Target, a DUF2505 family protein from Agromyces (possibly one domain of it): MRYEVAHPGDTWSIMPAAGAGADGMWVAEQRAAYAQGPLAGLADELEAAAREALGRRREGIDTSLYFRPSTMPMTGVLHASLRVLPEGVDSEAIASASIEWMLPDDGLLGEPVVEEFETESVPHGYRVAYVTTRPDGAGATLAGISYGLVLPGMIGLVFSELAHREVVGTMQRFADPVVGSLRVVP

Starting design, a 66-residue minibinder: MKKFYEIFKNAKDKEELRKLLEEYLEERFRKKFPKLDEEKLEKIIKFVVDLIIEFYDYYIGQFIRK

The predicted pose of the binder on its target:
């Protein structure tokens, strides 16, 4: 079973599968994406960020999207995975329950913002935005965003790497249309 | 127990880890879904426990095991 997602290439890039031998070319593409714009002077920093983002790929994640808008010195990572719903289980209950695992259960600062998320492609779902401290004791204040999506026969699980609040807040605005375009392809 | 990372740190093996996670979620999900029958509730709990275990090494393990 496959899925489709629409993403603007000037803001997002799909990361290559680990071990496919495409990492170097993909990193060069990210660096080159800024060559025509106001961030050309930050190419070394952006290349380093792209390499770090490749280190966030993990088994079990179906796709990872690299956020790198051409006009702002911000980068982020958004991961997406699909899971088949168990037989005889209410998909709304699963989507609602998935919020529990998408939040850190320690270190949350304030109440997470949980909102219903519905688009033409995503009949039901939830978006969760939160602020937390890192569990490793580094003391940094970070933010994250996650989505639990109801799809035909599937649940869509989308979650960000933790990043600075400003980055995640900006990334959310660009992520909503991308996540909302997710659909299962027969 | 209130925290996933305390469960992961204190469980001695995967069997105990799964049991502790199921116990933790049972109380929370029973309150969240009071009208679901036991069979459906148990299926939801097991599905979510599988997700937590699958993605734990990605999120929490990078930050907690040090």
């Amino acid at each position: 079973m496959r899925y489709e997602v629409a993403h603007p290439g000037d803001t997002w890039s799909i990361m290559p599968a680990a071990g496919a031998g495409a990492d170097g070319m993909w990193v060069a593409e990210q660096r080159a994406a800024y060559a025509q714009g106001p961030l050309a002077g930050l190419a070394d920093e952006l290349e380093a960020a792209a390499r770090e983002a490749l280190g966030r790929r993990r088994e079990g994640i179906d796709t990872s999207l690299y956020f790198r808008p051409s006009t702002m010195p911000m980068t982020g990572v958004l991961h997406a995975s699909l899971r088949v719903l168990p037989e005889g289980v209410d998909s709304e209950a699963i989507a609602s329950a998935s919020i529990e695992w998408m939040l850190p259960d320690d270190g949350l600062l304030g109440e997470p913002v949980v909102e219903e998320f519905e688009t033409e492609s995503v009949p039901h779902g939830y978006r969760v935005a939160y602020v937390t401290t890192r569990p490793d004791g580094a003391g940094a204040t970070l933010a994250g965003i996650s989505y639990g999506l109801v799809l035909p026969g599937m649940i869509g699980l989308v979650f960000s790497e933790l990043a600075h609040r400003e980055v995640v807040g900006t990334m959310q605005r660009f992520a909503d249309p991308v996540v909302g375009s997710l659909r299962v392809v027969p | 127990m209130k925290k996933f990372y305390e469960i992961f740190k204190n469980a001695k093996d995967k069997e105990e880890l799964r049991k502790l996670l199921e116990e933790y979620l049972e109380e929370r999900f029973r309150k969240k879904f009071p009208k679901l029958d036991e069979e459906k509730l148990e299926k939801i709990i097991k599905f979510v426990v599988d997700l937590i275990i699958e993605f734990y090494d990605y999120y929490i393990g990078q930050f907690i095991r040090k």

The site includes a target helix (A93 to E100), a stretch of sheet (H79, S81, R83, L157, F159) and loops carrying R58, W101, D105 and P135. The binder lays its third helix across the sheet and W101, sets its second against the target helix, and reaches target D105 with its first. All structures here are computer models, and all binding outcomes are predictions drawn from them.

Each variant is compared with the template, the best design so far. Changes always refer to the binder.

E54→L with F63→V, against the starting template: predicted about equivalent. In the third helix, position 54 trades a salt bridge to target R83 for packing on target G60 and F159, while the smaller valine still reaches target P135. Nonpolar contact may offset the lost charge pair. Neither change is kept.

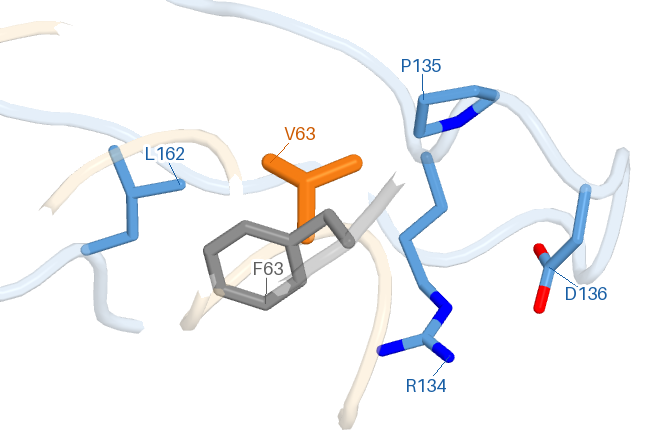
F63→V near target R134, P135, D136 and L162, with the old side chain gray, the new one orange and target residues blue. Only one of the repeated predictions is pictured each time, with dashes for its possible hydrogen bonds; the description keeps to bonds found in a majority of the models.

The verdict on G61→D is a large predicted benefit. Glycine, late in the third helix, has no steady contact, whereas aspartate forms a salt bridge with target R58. Nearby, binder Y58 shifts a hydrogen bond from target H79 to the backbone of target S160, and binder Q62 gains one to target E161. The charge pair probably anchors this end of the helix, and replacing a flexible glycine may also steady it. This variant becomes the template.

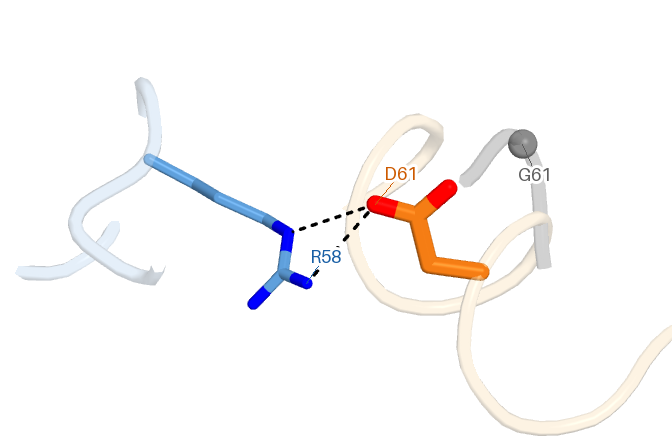
G61→D beside target R58, with the old binder overlaid on the new pose.

In the Y59→F, R65→E variant, predicted recognition of the target is essentially intact. Phenylalanine keeps the tyrosine's packing on target W101 but cannot hydrogen bond to its backbone. In the tail, position 65 leaves target P135 and only grazes target R134. The ring at 59 seems to matter more than its hydroxyl. The template stays.

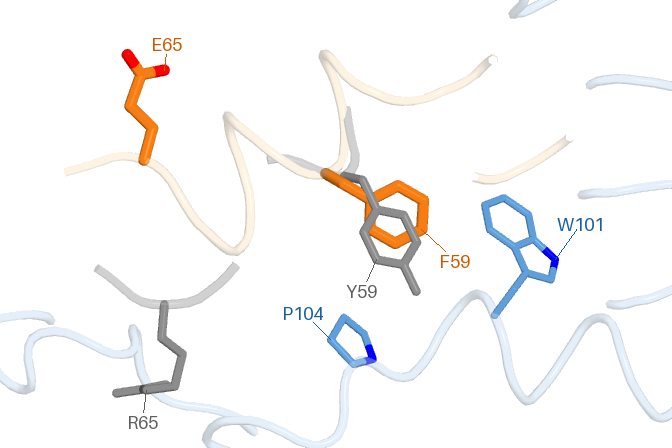
Y59→F and R65→E with target W101 and P104, the old binder overlaid on the new pose.

Should V48→N be adopted, the target is expected to be held more weakly. Valine, in the third helix, packs on target A97 and W101. Asparagine keeps the W101 contact and hydrogen bonds to target S98 and W101, but loses A97. The new bonds probably fail to repay the cost of taking an amide out of water, so valine stays.

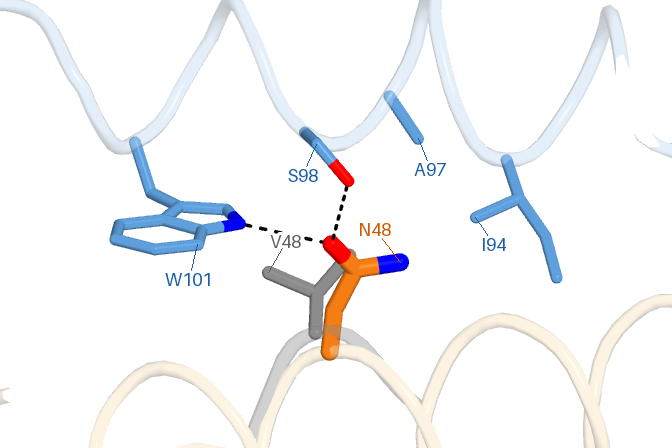
V48→N among target I94, A97, S98 and W101.

Y58→Q with Q62→Y, against the template: predicted far worse. Binder Y58 packs on target R58, H79 and F159 and bonds to the S160 backbone, while binder Q62 bonds to target E161 and L162. The variant has no reliable modeled pose, so its contacts cannot be read. Losing the ring at 58 is a plausible cause, but crowding at 62 could contribute. Both changes are dropped.

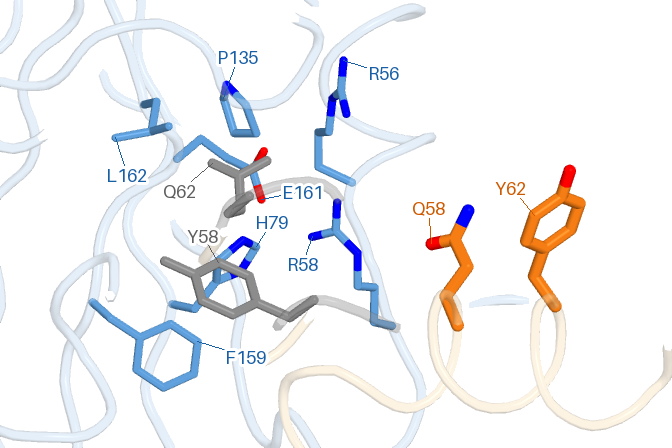
Y58→Q and Q62→Y, overlaid on the template's pose, near target R58, H79, F159, E161 and L162.

The verdict on Q62→L is detrimental to predicted binding. Leucine still packs on target L162, but cannot make glutamine's hydrogen bonds to target E161 and the L162 backbone. Binder Y24 also loses its bond to target D105. In this template, leucine apparently offers too little in exchange, and it is not kept.

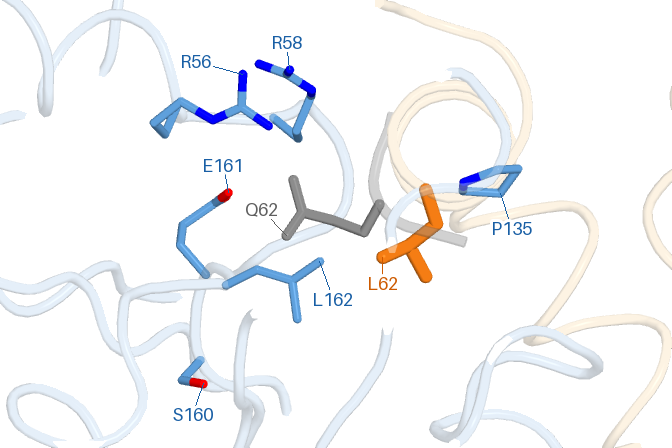
Q62→L near target P135, S160, E161 and L162.

In the K66→E variant, modeled recognition is about unchanged. The terminal lysine only brushes target D136, and glutamate rests against target R134. Reversing this charge makes little difference, perhaps because the chain end is exposed and mobile. The template keeps lysine.

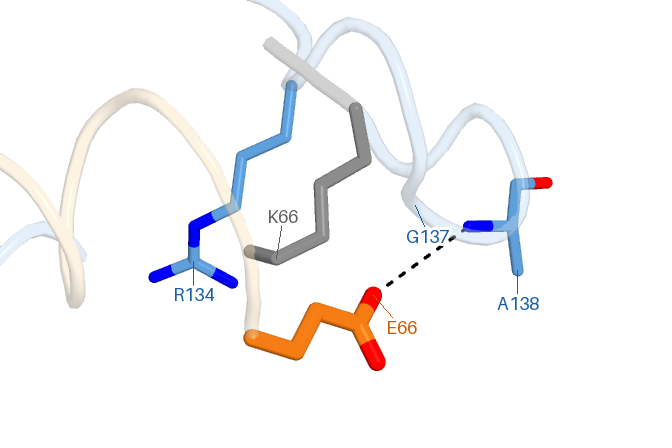
K66→E near target R134, G137 and A138, with the old binder overlaid on the new pose.

Should F55→H and Q62→L be adopted together, the target is predicted to be held far more tightly. Histidine, in the third helix, retains phenylalanine's packing on target G60, I61, S81 and F159. It gives up target W101 and L157 but adds hydrogen bonds to target S81 and the G60 backbone. L62 again forfeits glutamine's bonds, though it now packs on target P104 as well as L162.

Since Q62→L alone fares worse on the same template, histidine is the likely source of the gain, by itself or by helping the leucine fit. Its ring can both fill the pocket and satisfy the polar groups lining it. Both changes enter the template.

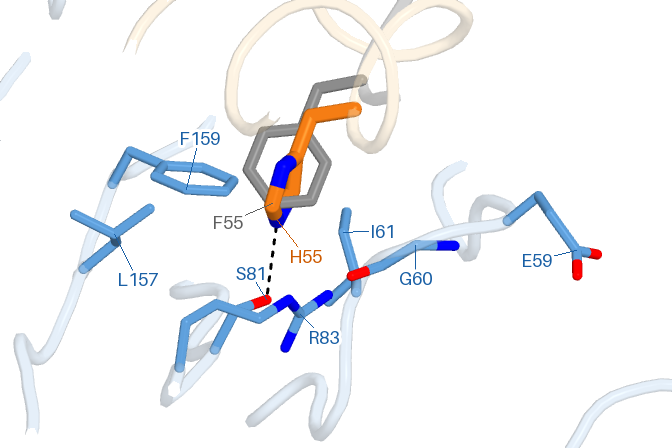
F55→H among target G60, I61, S81, R83, L157 and F159.

F63→H with R65→V, against this template: predicted worse. H63 keeps the packing on target P104 and adds hydrogen bonds to the backbone of target L103 and D105. V65 packs on target P135, where arginine only skims the neighboring residues. However, binder F4 and Y5 lose contacts with target W101, D105 and D106, so the local gains may come at the first helix's expense. Neither change is kept.

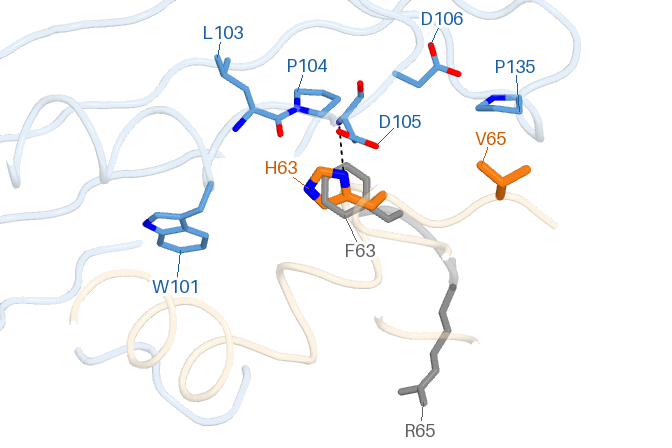
F63→H and R65→V near target L103, P104, D105, D106 and P135.

For R28→Y with D61→N, the predicted verdict is detrimental. Tyrosine, in the second helix, packs on target A97 and E100 but lacks arginine's salt bridge to E100. Asparagine stays against target R58 without the charge to pair with it. Either lost bridge could explain the decline, and the template keeps both.

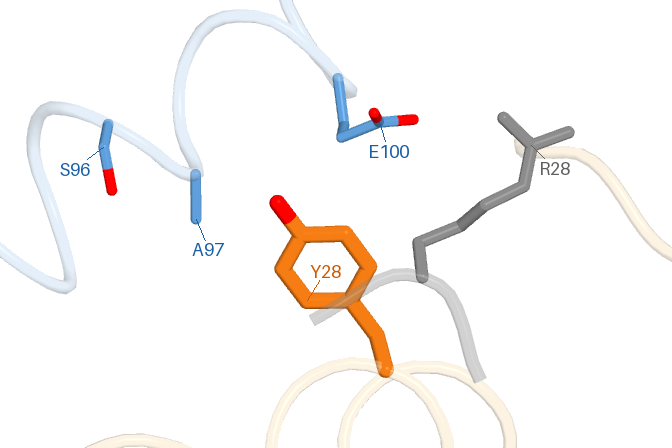
R28→Y beside target S96, A97 and E100.

In the D61→W, K66→R variant, predicted recognition is far poorer. Tryptophan spreads over target R56, R58 and L162 but gives up the R58 salt bridge. Arginine, unlike the loosely placed lysine, hydrogen bonds to target T132, T133 and R134. The result fits a preference for negative charge at 61, although the two changes are not separated. Both are discarded.

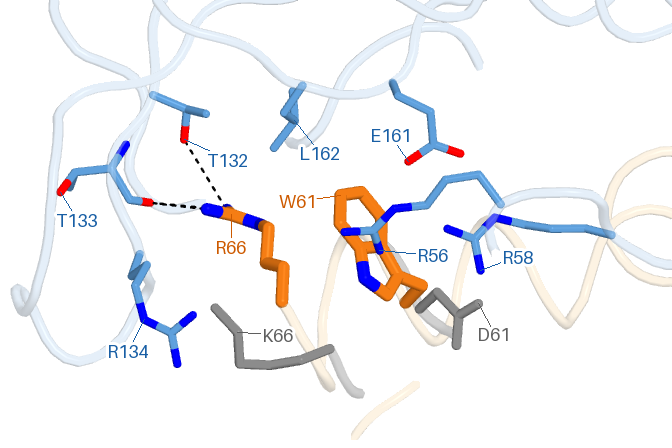
D61→W and K66→R near target R56, R58, T132, T133, R134 and L162.

Should Y5→G and I44→K be adopted, the modeled hold on the target will be far weaker. Glycine keeps the backbone bond to target D105 but loses tyrosine's packing on target D106, and may loosen the first helix. Lysine, in the third helix, still touches target I94, but brings a charge to a nonpolar contact. Either could be costly, and the template stays.

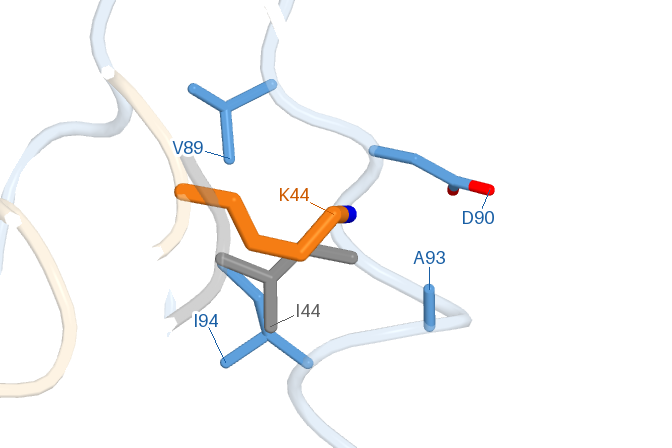
I44→K near target V89, D90, A93 and I94.

E54→D with R65→Q, against the template: predicted worse. Aspartate preserves the salt bridge to target R83, and glutamine, like arginine, makes only glancing contact around target R134. The contacts do not explain this result, though aspartate generally suits a helix less well than glutamate. Neither change is kept.

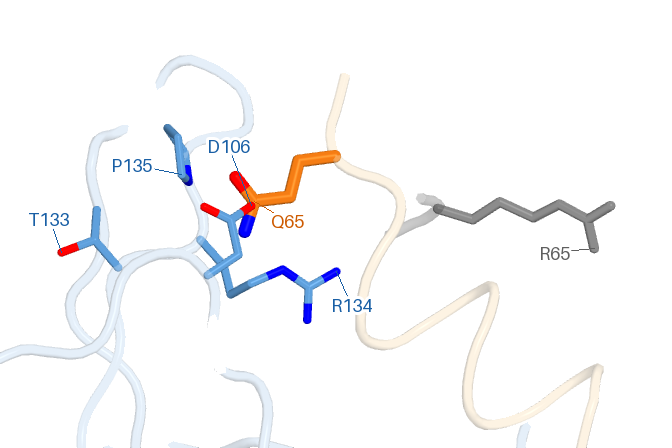
R65→Q near target D106, T133, R134 and P135, with the old binder overlaid on the new pose.

The verdict on F29→I is strongly detrimental in the prediction. Phenylalanine reaches from the second helix to target A97 and W101, while isoleucine reaches only A97. Binder K32 and F33 also come away from A97. The ring appears to seat this whole part of the binder on the target helix, and it stays.

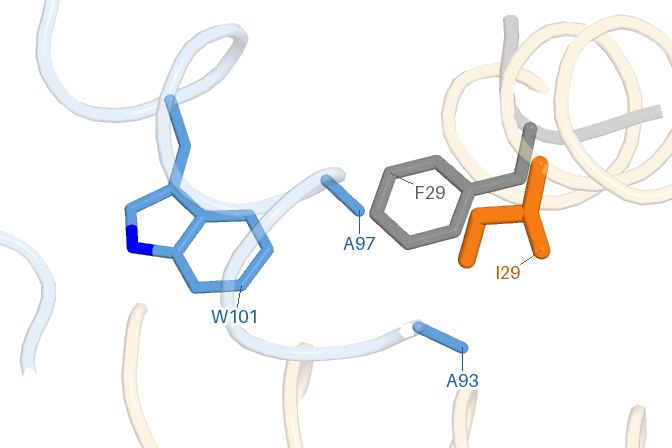
F29→I beside target A93, A97 and W101.

In the Y5→H, F29→I variant, computed recognition is far poorer. Histidine keeps tyrosine's contacts and adds a hydrogen bond to target D105. I29 scarcely meets target A97, from which binder K32 and F33 again withdraw. F29→I alone is enough for a large decline, so this shows only that H5 does not rescue it. The template is unchanged.

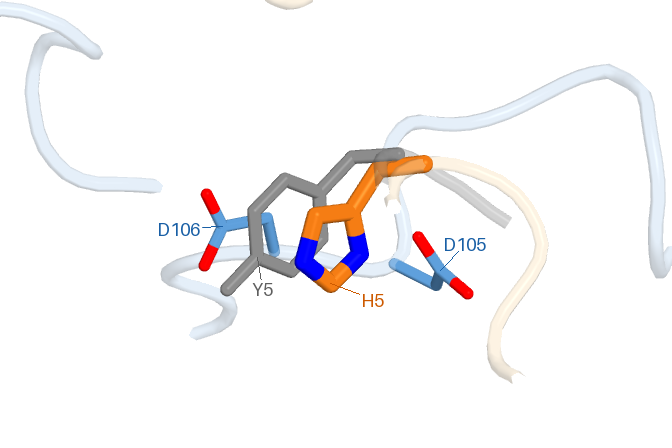
Y5→H beside target D105 and D106.

Should L25→Q and F63→L be adopted, the target is expected to be held much more weakly. Position 25 hardly reaches target W101 in either form, and leucine at 63 still packs on target P104. Yet binder F4 leaves W101, and binder K32 and F33 leave target A97. A polar residue at 25 may disturb the binder's own packing, though the changed residues' contacts leave the cause open. Both changes are dropped.

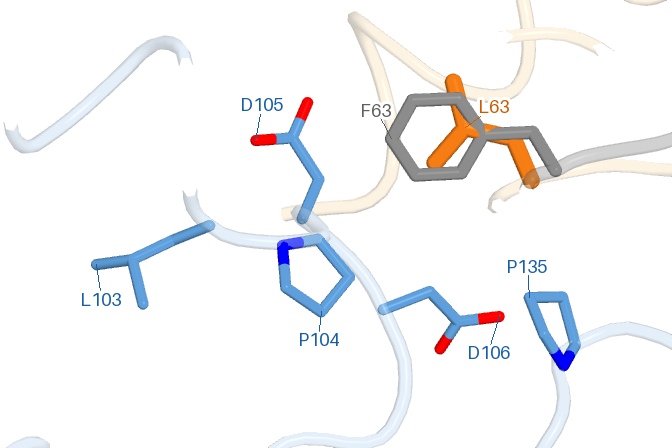
F63→L near target L103, P104, D105, D106 and P135.

F4→L with I64→L, against the template: predicted better. L4 gives up phenylalanine's contact with target W101 and packs on target D105, keeping its backbone bond there. Binder Y24 regains its bond to D105, and binder Y5 moves from target D105 and D106 to P135. Position 64 has no steady contact in either form. The first helix may settle better, or leucine may favor the end of the third, so the credit cannot be assigned. Both changes enter the template.

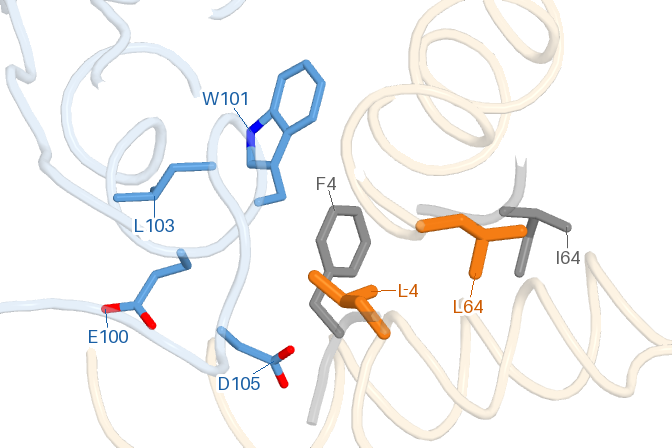
F4→L and I64→L, with target E100, W101, L103 and D105.

For F29→Y with D57→P, the predicted verdict is strongly detrimental. Tyrosine keeps phenylalanine's contact with target A97 but loses E100. Proline removes the aspartate's packing and backbone bond with target R58, and probably distorts the third helix. Binder Y24 also loses target D105. The two effects cannot be separated, and neither change is kept.

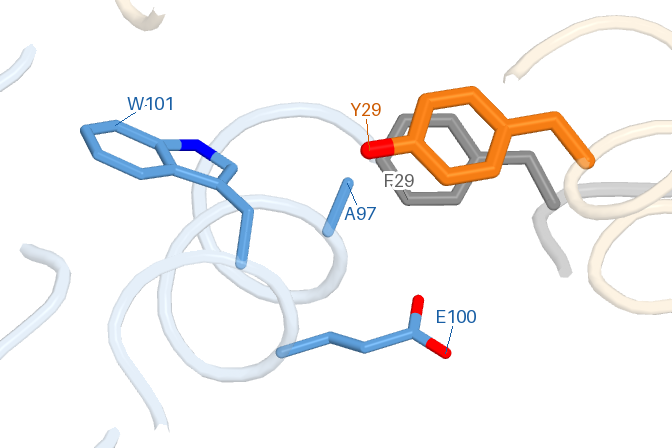
F29→Y beside target A97, E100 and W101.

The best design carries F4→L, F55→H, G61→D, Q62→L and I64→L. It has a confidently modeled interface and is predicted to bind far better than the start.

Final design: MKKLYEIFKNAKDKEELRKLLEEYLEERFRKKFPKLDEEKLEKIIKFVVDLIIEHYDYYIDLFLRK

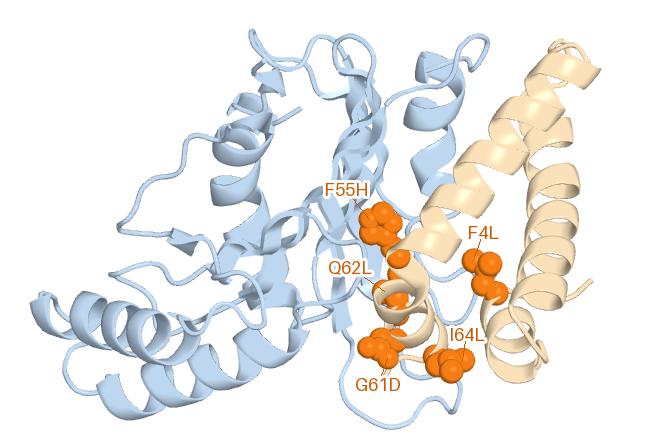
The final complex, with the target pale blue, the binder pale orange and side chains that differ from the start as orange spheres.

The predictions favor a binder with a nonpolar center and well-placed polar groups around it. Binder F47, V48, L51, I52 and Y59 cover the patch around target I94, W101 and L157, while F29 and F33 sit on target A97. Single changes support an aromatic ring at 29 and a nonpolar side chain at 48.

Farther along the third helix, the models prefer an acid at 61 facing target R58 and, alongside L62, a histidine at 55 that bonds to target S81 and G60. The ring of binder Y58 probably helps hold this end in place. Binder R28 and K32 supply positive charge for target E100, and binder L4 and Y24 hold target D105. The charge at 66, the hydroxyl at 59 and the salt bridge at 54 look more negotiable.

The predictions argue against polar side chains in the nonpolar center and against shrinking F29. Less certainly, since these come from paired changes, they discourage removing the charge at 61 or the ring at 58, and putting glycine or proline in a helix. Extra hydrogen bonds or contacts are no guarantee of better predicted binding when they displace existing packing or a charge pair.